Substitutions at the interface between a nanobody and a fungal thioredoxin-like protein

The target was a thioredoxin-like protein from Agaricomycetes, or possibly one domain of it: MFSAFNRTIPQLSIFHNTQSSSSKEALRLLQNALTVAQQNKAPLKFNLEVINDQPPTSDQLRTIQSYIKPSSPASPSPSIFISSHPTSDVQPNTIDDVVKLAKSNPNALKWPIVVDWDAGKAVVGNLQGVKSMLEEMRKEQTE

The starting binder was a 113-residue nanobody, numbered here sequentially along its chain: EVQLVESGGGVVQPGGSLRLSCVASRISISINTMAWYRQTPGNQRDWLATILPWGLTRYADSVKGRFTVSRDNAKNTVYLQMNSLRPEDTALYYCRDLRHKYWGQGTLVTVSS

Predicted starting complex, target first:
């Protein structure tokens, strides 16, 4: 059932780490949502860009950062992209620092990063967050 | 209060060009996906074009190749360049902030001889 205007098809991206099991599972979930009907519901409609083993650009990271609500004022914004692994104790001060770190050490990033650019929503290294994003999209597309 | 204000509409002959502007106030659109729509009387609003914050664009088939969406984040403004205009492009044109789901007030484009 369509609203009072023609809906756009959302533009999604997954920044995928091909070596990461959680990133592989996130990708599988997104691809299945496009092709597999679930619980008598049609497959979801969205455009999916899969970016393999490349971090987001500086502009993309700034956009993604703005989509994520801070849980605490004490948490530095750029560190939301950085893995908690001990070798990543270098704390970037800027998004450009995150990009530099990711180019030299891709495993320093949290993977995957999944973004709905239309709705302004992003999930960073959180498979349950990806599932929640798909459920919210399913609710929107059946109403 | 947040507002999107379209401008640049007017009367133009078939084959002509117009450039529409959409200026946002009280929000920054630099991180928002923005879109253009149009509406003829008695019809729903039709999607025309979308531009992502970092510049990726998408177009409806009816306007692809004739219309170009662009943005100037420093001016908090989105543009729609309309070329090779046809009488069926006559409509009220709206911009929309897809992240916050705001609409502008519209600007009228009339294409007639």
């Amino acid at each position: 059932m369509f609203s009072a205007f023609n809906r756009t098809i959302p533009q999604l991206s997954i920044f995928h780490n091909t070596q990461s099991s959680s990133s592989k599972e996130a990708l599988r979930l997104l691809q299945n949502a496009l092709t597999v009907a679930q619980q008598n519901k049609a497959p979801l409609k969205f455009n999916l860009e899969v970016i393999n083993d490349q971090p987001p650009t500086s502009d993309q990271l700034r956009t993604i950062q703005s989509y994520i609500k801070p849980s605490s004022p004490a948490s530095p914004s750029p560190s939301i992209f950085i893995s908690s692994h001990p070798t990543s104790d270098v704390q970037p001060n800027t998004i450009d620092d995150v990009v530099k770190l990711a180019k030299s050490n891709p495993n320093a990033l949290k993977w995957p990063i999944v973004v709905d650019w239309d709705a302004g929503k992003a999930v960073v290294g959180n498979l349950q967050g990806v599932k929640s994003m798909l459920e919210e999209m399913r609710k929107e597309q059946t109403e | 209060e947040v507002q999107l204000v379209e401008s640049g509409g007017g009367v133009v002959q078939p084959g002509g060009s117009l450039r529409l502007s959409c200026v946002a106030s009280r929000i920054s659109i630099s991180i928002n996906t923005m879109a253009w729509y149009r509406q003829t009387p008695g019809n729903q609003r039709d999607w025309l074009a979308t531009i992502l914050p970092w510049g990726l664009t998408r177009y409806a088939d009816s306007v692809k190749g004739r219309f170009t969406v662009s943005r100037d984040n420093a001016k908090n403004t989105v543009y729609l360049q309309m070329n090779s205009l046809r009488p069926e492009d006559t409509a009220l044109y709206y911009c929309r902030d897809l992240r916050h789901k705001y609409w502008g007030q519209g600007t009228l484009v009339t294409v007639s001889s």

The site on the target comprised an N-terminal loop around Phe5 and Asn6, strands bearing Gln11 and Glu49, a helical stretch from Asp59 to Tyr67, and a loop containing Trp117 and Asp118. The nanobody's framework lay against the N-terminal loop, and its three CDRs covered most of the remainder. All structures and binding effects described here were computed and would need to be confirmed by experiment.

The first step was K101Y, in CDR3, where lysine only grazed the target's Glu140. The model suggested that this left affinity far lower than before. No reliable pose emerged, and so slight an original contact did not explain the loss.

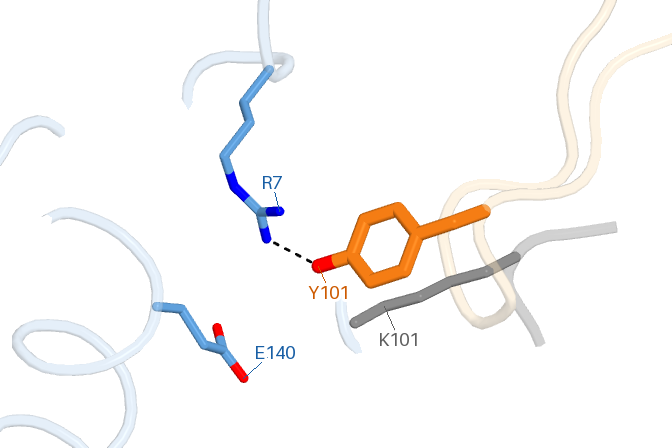
K101Y beside Arg7 and Glu140, with the old side chain gray, the new one orange and target residues blue. In every panel, a dashed line is a polar contact in that particular model; only those that persist from model to model count as bonds in the text.

The next step paired S30P in CDR1 with R99P in CDR3. Ser30 had no lasting contact, whereas Arg99 hydrogen-bonded to the backbone of the target's Ser66 and lay against Tyr67 and Gly120. The computed outcome was positive for binding, and both prolines were kept. Pro30 made no stable contact and Pro99 retained only Gly120. The binder's Asn32 replaced Ile31 in hydrogen bonding to the target's Tyr67, while Thr33 and Pro53 lost some packing. Proline restricts the backbone and may have steadied the loops, but neither substitution could be credited separately.

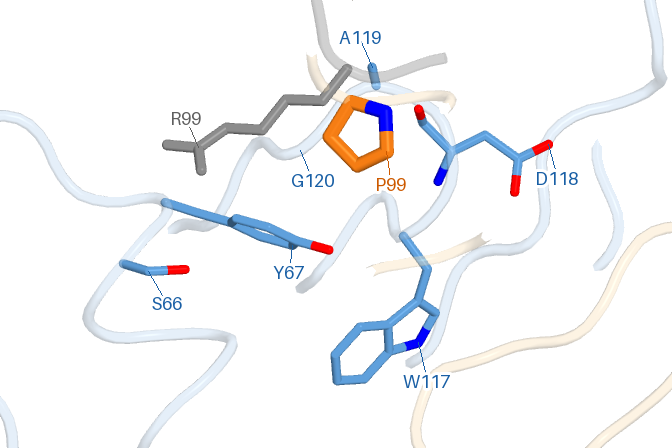
R99P with the target's Ser66, Tyr67 and Gly120.

P30R and L52M followed, replacing the free-standing Pro30 and a CDR2 leucine that rested on the target's Gln11 and Trp117. Carrying them, the binder was predicted to be severely impaired relative to the best design so far. Arg30 lay near the target's Arg62, Met52 touched only Trp117, and the contacts of the binder's Asn32 and Pro99 disappeared. Charge repulsion and poorer packing were both plausible causes.

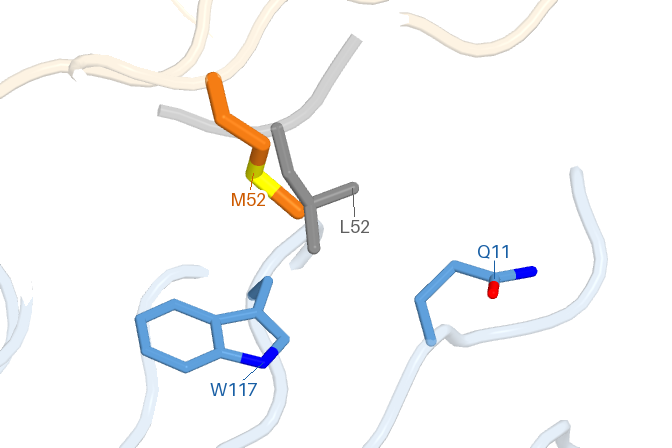
L52M with the target's Gln11 and Trp117.

Another step combined L52K, W54I and R58L in CDR2 with R96K in CDR3. On the target, Leu52 touched Gln11 and Trp117, Trp54 touched Gln60 and Trp117, and Arg96 touched Phe5. Arg58 formed a salt bridge with Asp118 and a hydrogen bond to the Ile9 backbone. In silico, the combination lowered affinity. The pose shifted, with Lys52 taking over the salt bridge, Ile54 meeting Gln11 and Trp117, and Leu58 and Lys96 making no steady contact. CDR1 gained packing on the helix, but the binder's Tyr37, Gln44 and Arg45 all left Phe5, which may have outweighed that gain.

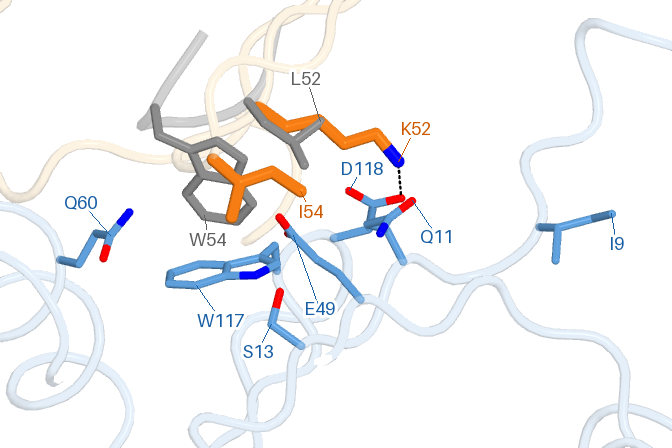
W54I and L52K near the target's Gln11, Trp117 and Asp118, with the old binder laid onto the new pose.

W54I was then made alone, removing the large ring that lay on the target's Gln60 and Trp117. In this variant the binder's predicted hold was stronger, and it became the best design so far. Ile54 kept Trp117 and reached the target's strand residues Glu49 and Ile51, while the binder's Pro30 and Ile31 settled against the helix. The compact, branched side chain apparently allowed a closer fit, worth more than the lost hydrogen bond from Asp46 to the target's Asn6 and the lost salt bridge of Arg58.

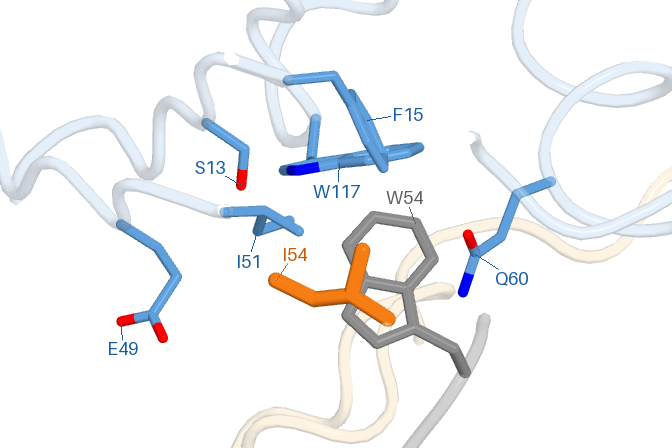
W54I with the target's Glu49, Ile51, Gln60 and Trp117, the old binder laid onto the new pose.

T33S, I54F, L98R and P99R were introduced together. Thr33 hydrogen-bonded to the backbone of the target's Trp117, Ile54 sat among Glu49, Ile51 and Trp117, Leu98 touched Asp118, and Pro99 touched Tyr67 and Gly120. The computed comparison heavily favored the best design so far. The variant had no dependable pose, so the loss could not be traced to any one substitution.

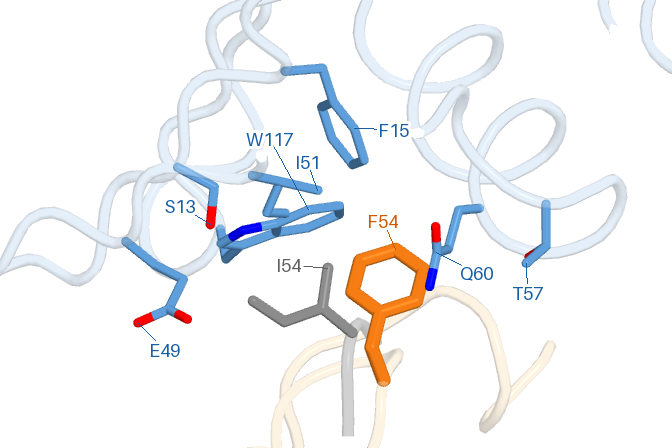
I54F near the target's Glu49, Ile51 and Trp117, with the variant laid onto the earlier pose.

L98E placed an acid where leucine had leaned on the target's Asp118. The model suggested that affinity stayed about where it was, and Leu98 was retained. Glu98 hardly touched Asp118, implying that the leucine contact was worth little and that the like charges were tolerably far apart.

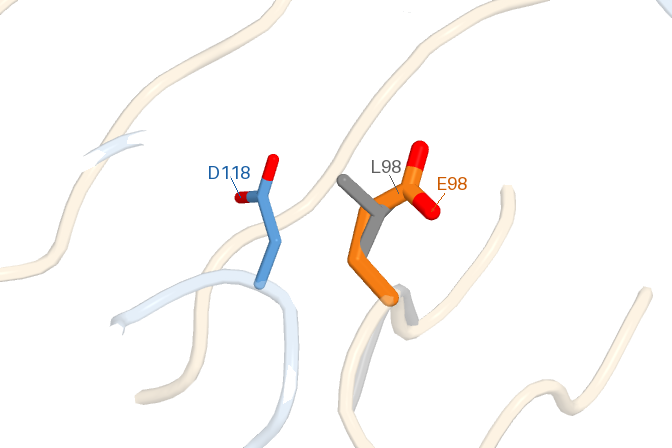
L98E beside the target's Asp118.

The following step comprised P30T, I31N, I54S and P99K. Pro30 packed against the target's Thr63 and Ser66, and Ile31 against Asp59, with a backbone hydrogen bond to Thr63. Ile54 still lay by the strands and Trp117, and Pro99 by Tyr67 and Gly120. The computed outcome was strongly negative for binding. No convincing pose was found, perhaps because nonpolar side chains had become polar across all three loops at once.

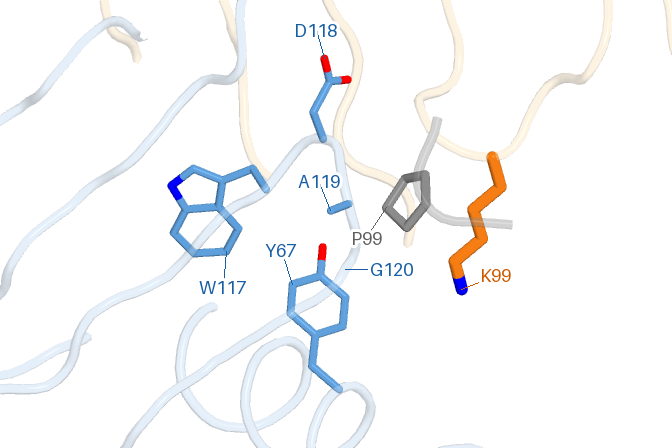
P99K with the target's Tyr67 and Gly120.

I54L exchanged the isoleucine among the target's Glu49, Ile51 and Trp117 for its isomer. With it, the binder was predicted to bind much less well than the best design so far. Like the original tryptophan, Leu54 touched Gln60 and Trp117 and missed the strands. The binder's Pro53 lost its backbone hydrogen bond to Gln60, although Asp46 regained its bond to Asn6. Since the isomers are equal in size and similarly hydrophobic, isoleucine's branching next to the backbone was probably what mattered.

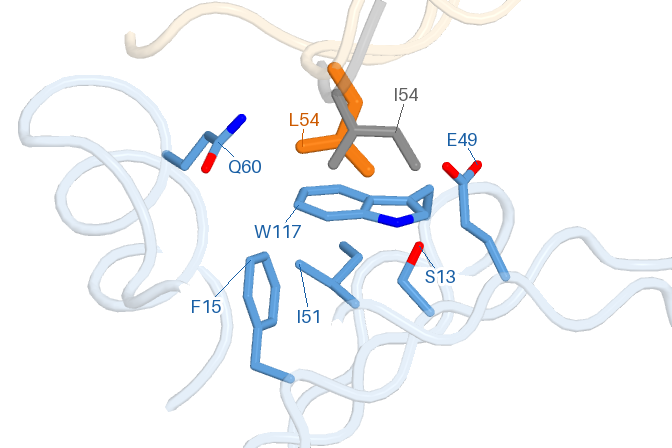
I54L with the target's Glu49, Ile51, Gln60 and Trp117.

P53R altered the neighboring proline, which bonded through its backbone to the target's Gln60 and rested on Trp117. In silico, affinity fell sharply. The variant could not be placed with confidence. A long, charged side chain may not have fitted there, or CDR2 may have depended on proline for its shape.

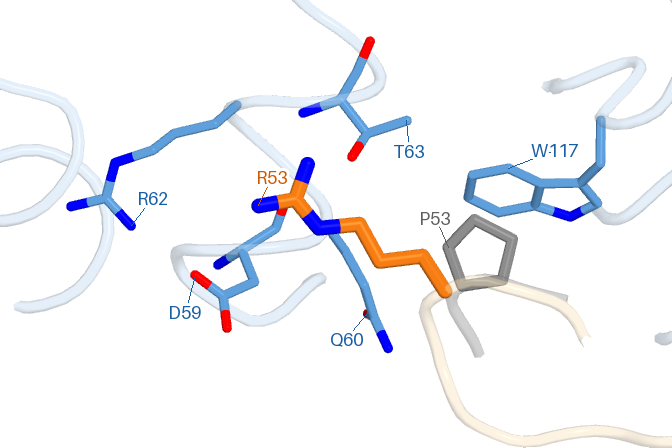
P53R near the target's Gln60 and Trp117, with the variant laid onto the earlier pose.

R96W replaced the arginine lying against the target's Phe5. The modelled hold of this variant was weaker. Trp96 found no stable contact, the binder's Gln44 left Phe5, and Arg45 lost its backbone pairing with the target's Asn6. Lysine had also failed to keep the Phe5 contact, suggesting that arginine's long reach and flat, charged tip suited the position.

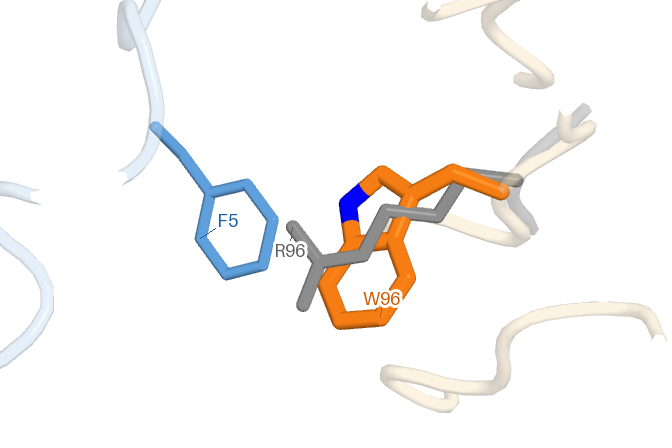
R96W beside the target's Phe5.

R58I changed an arginine that by then only packed against the target's Gln11. The predicted comparison was essentially a tie, and Arg58 stayed. Ile58 made the same contact, while the binder's Leu98 slipped off Asp118. With the salt bridge already gone, the charge at position 58 seemed dispensable.

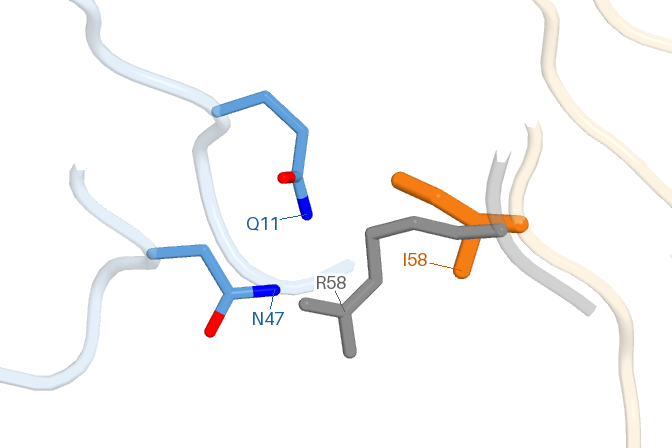
R58I with the target's Gln11 and Asn47.

T33A removed the CDR1 threonine that hydrogen-bonded to the backbone of the target's Trp117. The model indicated higher affinity than before, and the substitution was carried forward. Ala33 packed directly on Trp117. A buried hydroxyl must give up its water, so a small nonpolar group may have served better than the hydrogen bond.

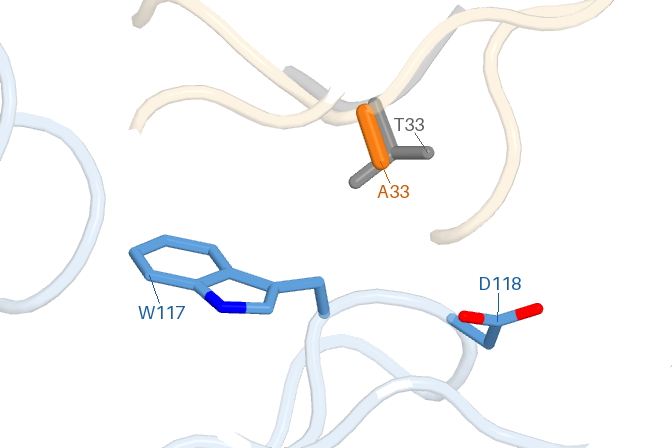
T33A with the target's Trp117 and Asp118.

I54F was next paired with L98Q, changing the residues that touched the target's Glu49, Ile51 and Trp117 and its Asp118, respectively. The computed effect on binding was markedly unfavorable. Gln98 gained a hydrogen bond to Asp118, but Phe54 left the strands for Gln60, keeping Trp117, and the binder's Pro53 again lost its backbone bond. The resemblance to I54L pointed to position 54, although the two substitutions were not separated.

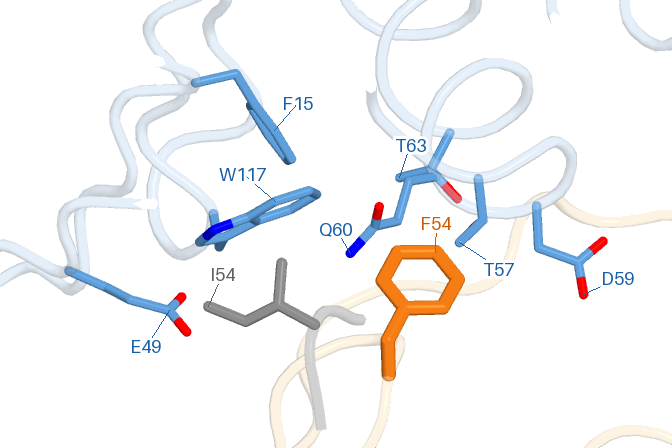
I54F with the target's Glu49, Gln60 and Trp117.

I29S, R58I, L98E and K101G were then combined. Ile29 and Lys101 had no persistent contacts, Arg58 only brushed the target's Gln11 and Asn47, and Leu98 lay on Asp118. Carrying all four, the binder was improved in predicted binding, and they were adopted. Ser29 and Gly101 made no steady contact, Ile58 packed on Gln11, and Glu98 formed a salt bridge with the target's Arg7 despite remaining near Asp118. The binder's Trp47 gained packing on Arg7 and backbone pairing with Asn6, while Arg45 released Ala4 and Phe5. This rearrangement plausibly helped, but R58I and L98E had each been neutral in an earlier background, and no single substitution could be credited.

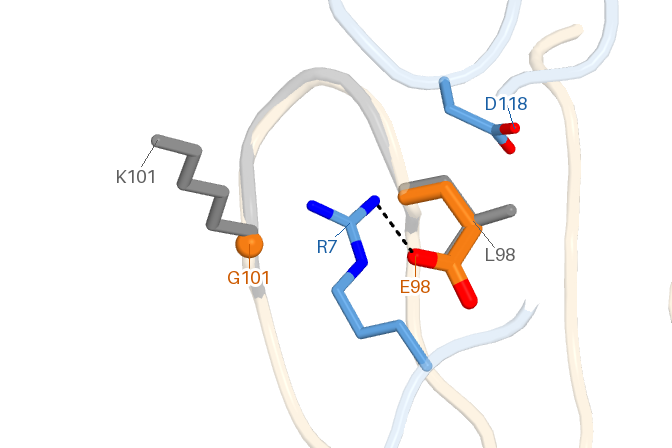
L98E and K101G with the target's Arg7 and Asp118.

That variant was the best design overall, with a confidently modelled interface and predicted binding far better than at the start: EVQLVESGGGVVQPGGSLRLSCVASRISSPINAMAWYRQTPGNQRDWLATILPIGLTIYADSVKGRFTVSRDNAKNTVYLQMNSLRPEDTALYYCRDEPHGYWGQGTLVTVSS

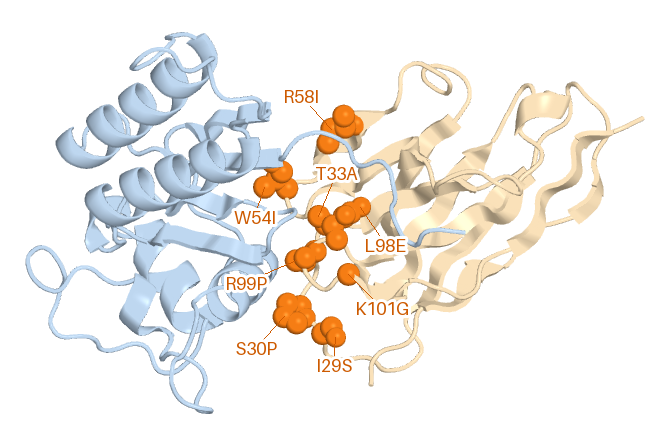
The final complex, with the target pale blue, the binder pale orange and side chains that differ from the start as orange spheres.

Taken together, the predictions favored compact nonpolar side chains around the target's Trp117, supplied by the binder's Ala33, Leu52, Pro53 and Ile54, with isoleucine also reaching the target's Glu49 and Ile51. Along the target's helix, the favored arrangement used packing by Pro30, Ile31 and Pro99 and a hydrogen bond from Asn32. At the N-terminal loop, the binder's Tyr37, Arg96 and Trp103 enclosed Phe5, while framework residues 44 to 47 hydrogen-bonded to Asn6. Positions 58 and 98 were more tolerant, accepting isoleucine against the target's Gln11 and glutamate paired with its Arg7. The predictions argued against leucine or aromatic rings at 54, arginine at 53, tryptophan at 96 and tyrosine at 101. Less certainly, they also disfavored a positive charge at 30, near the target's Arg62, and the wholesale replacement of nonpolar loop contacts with polar ones.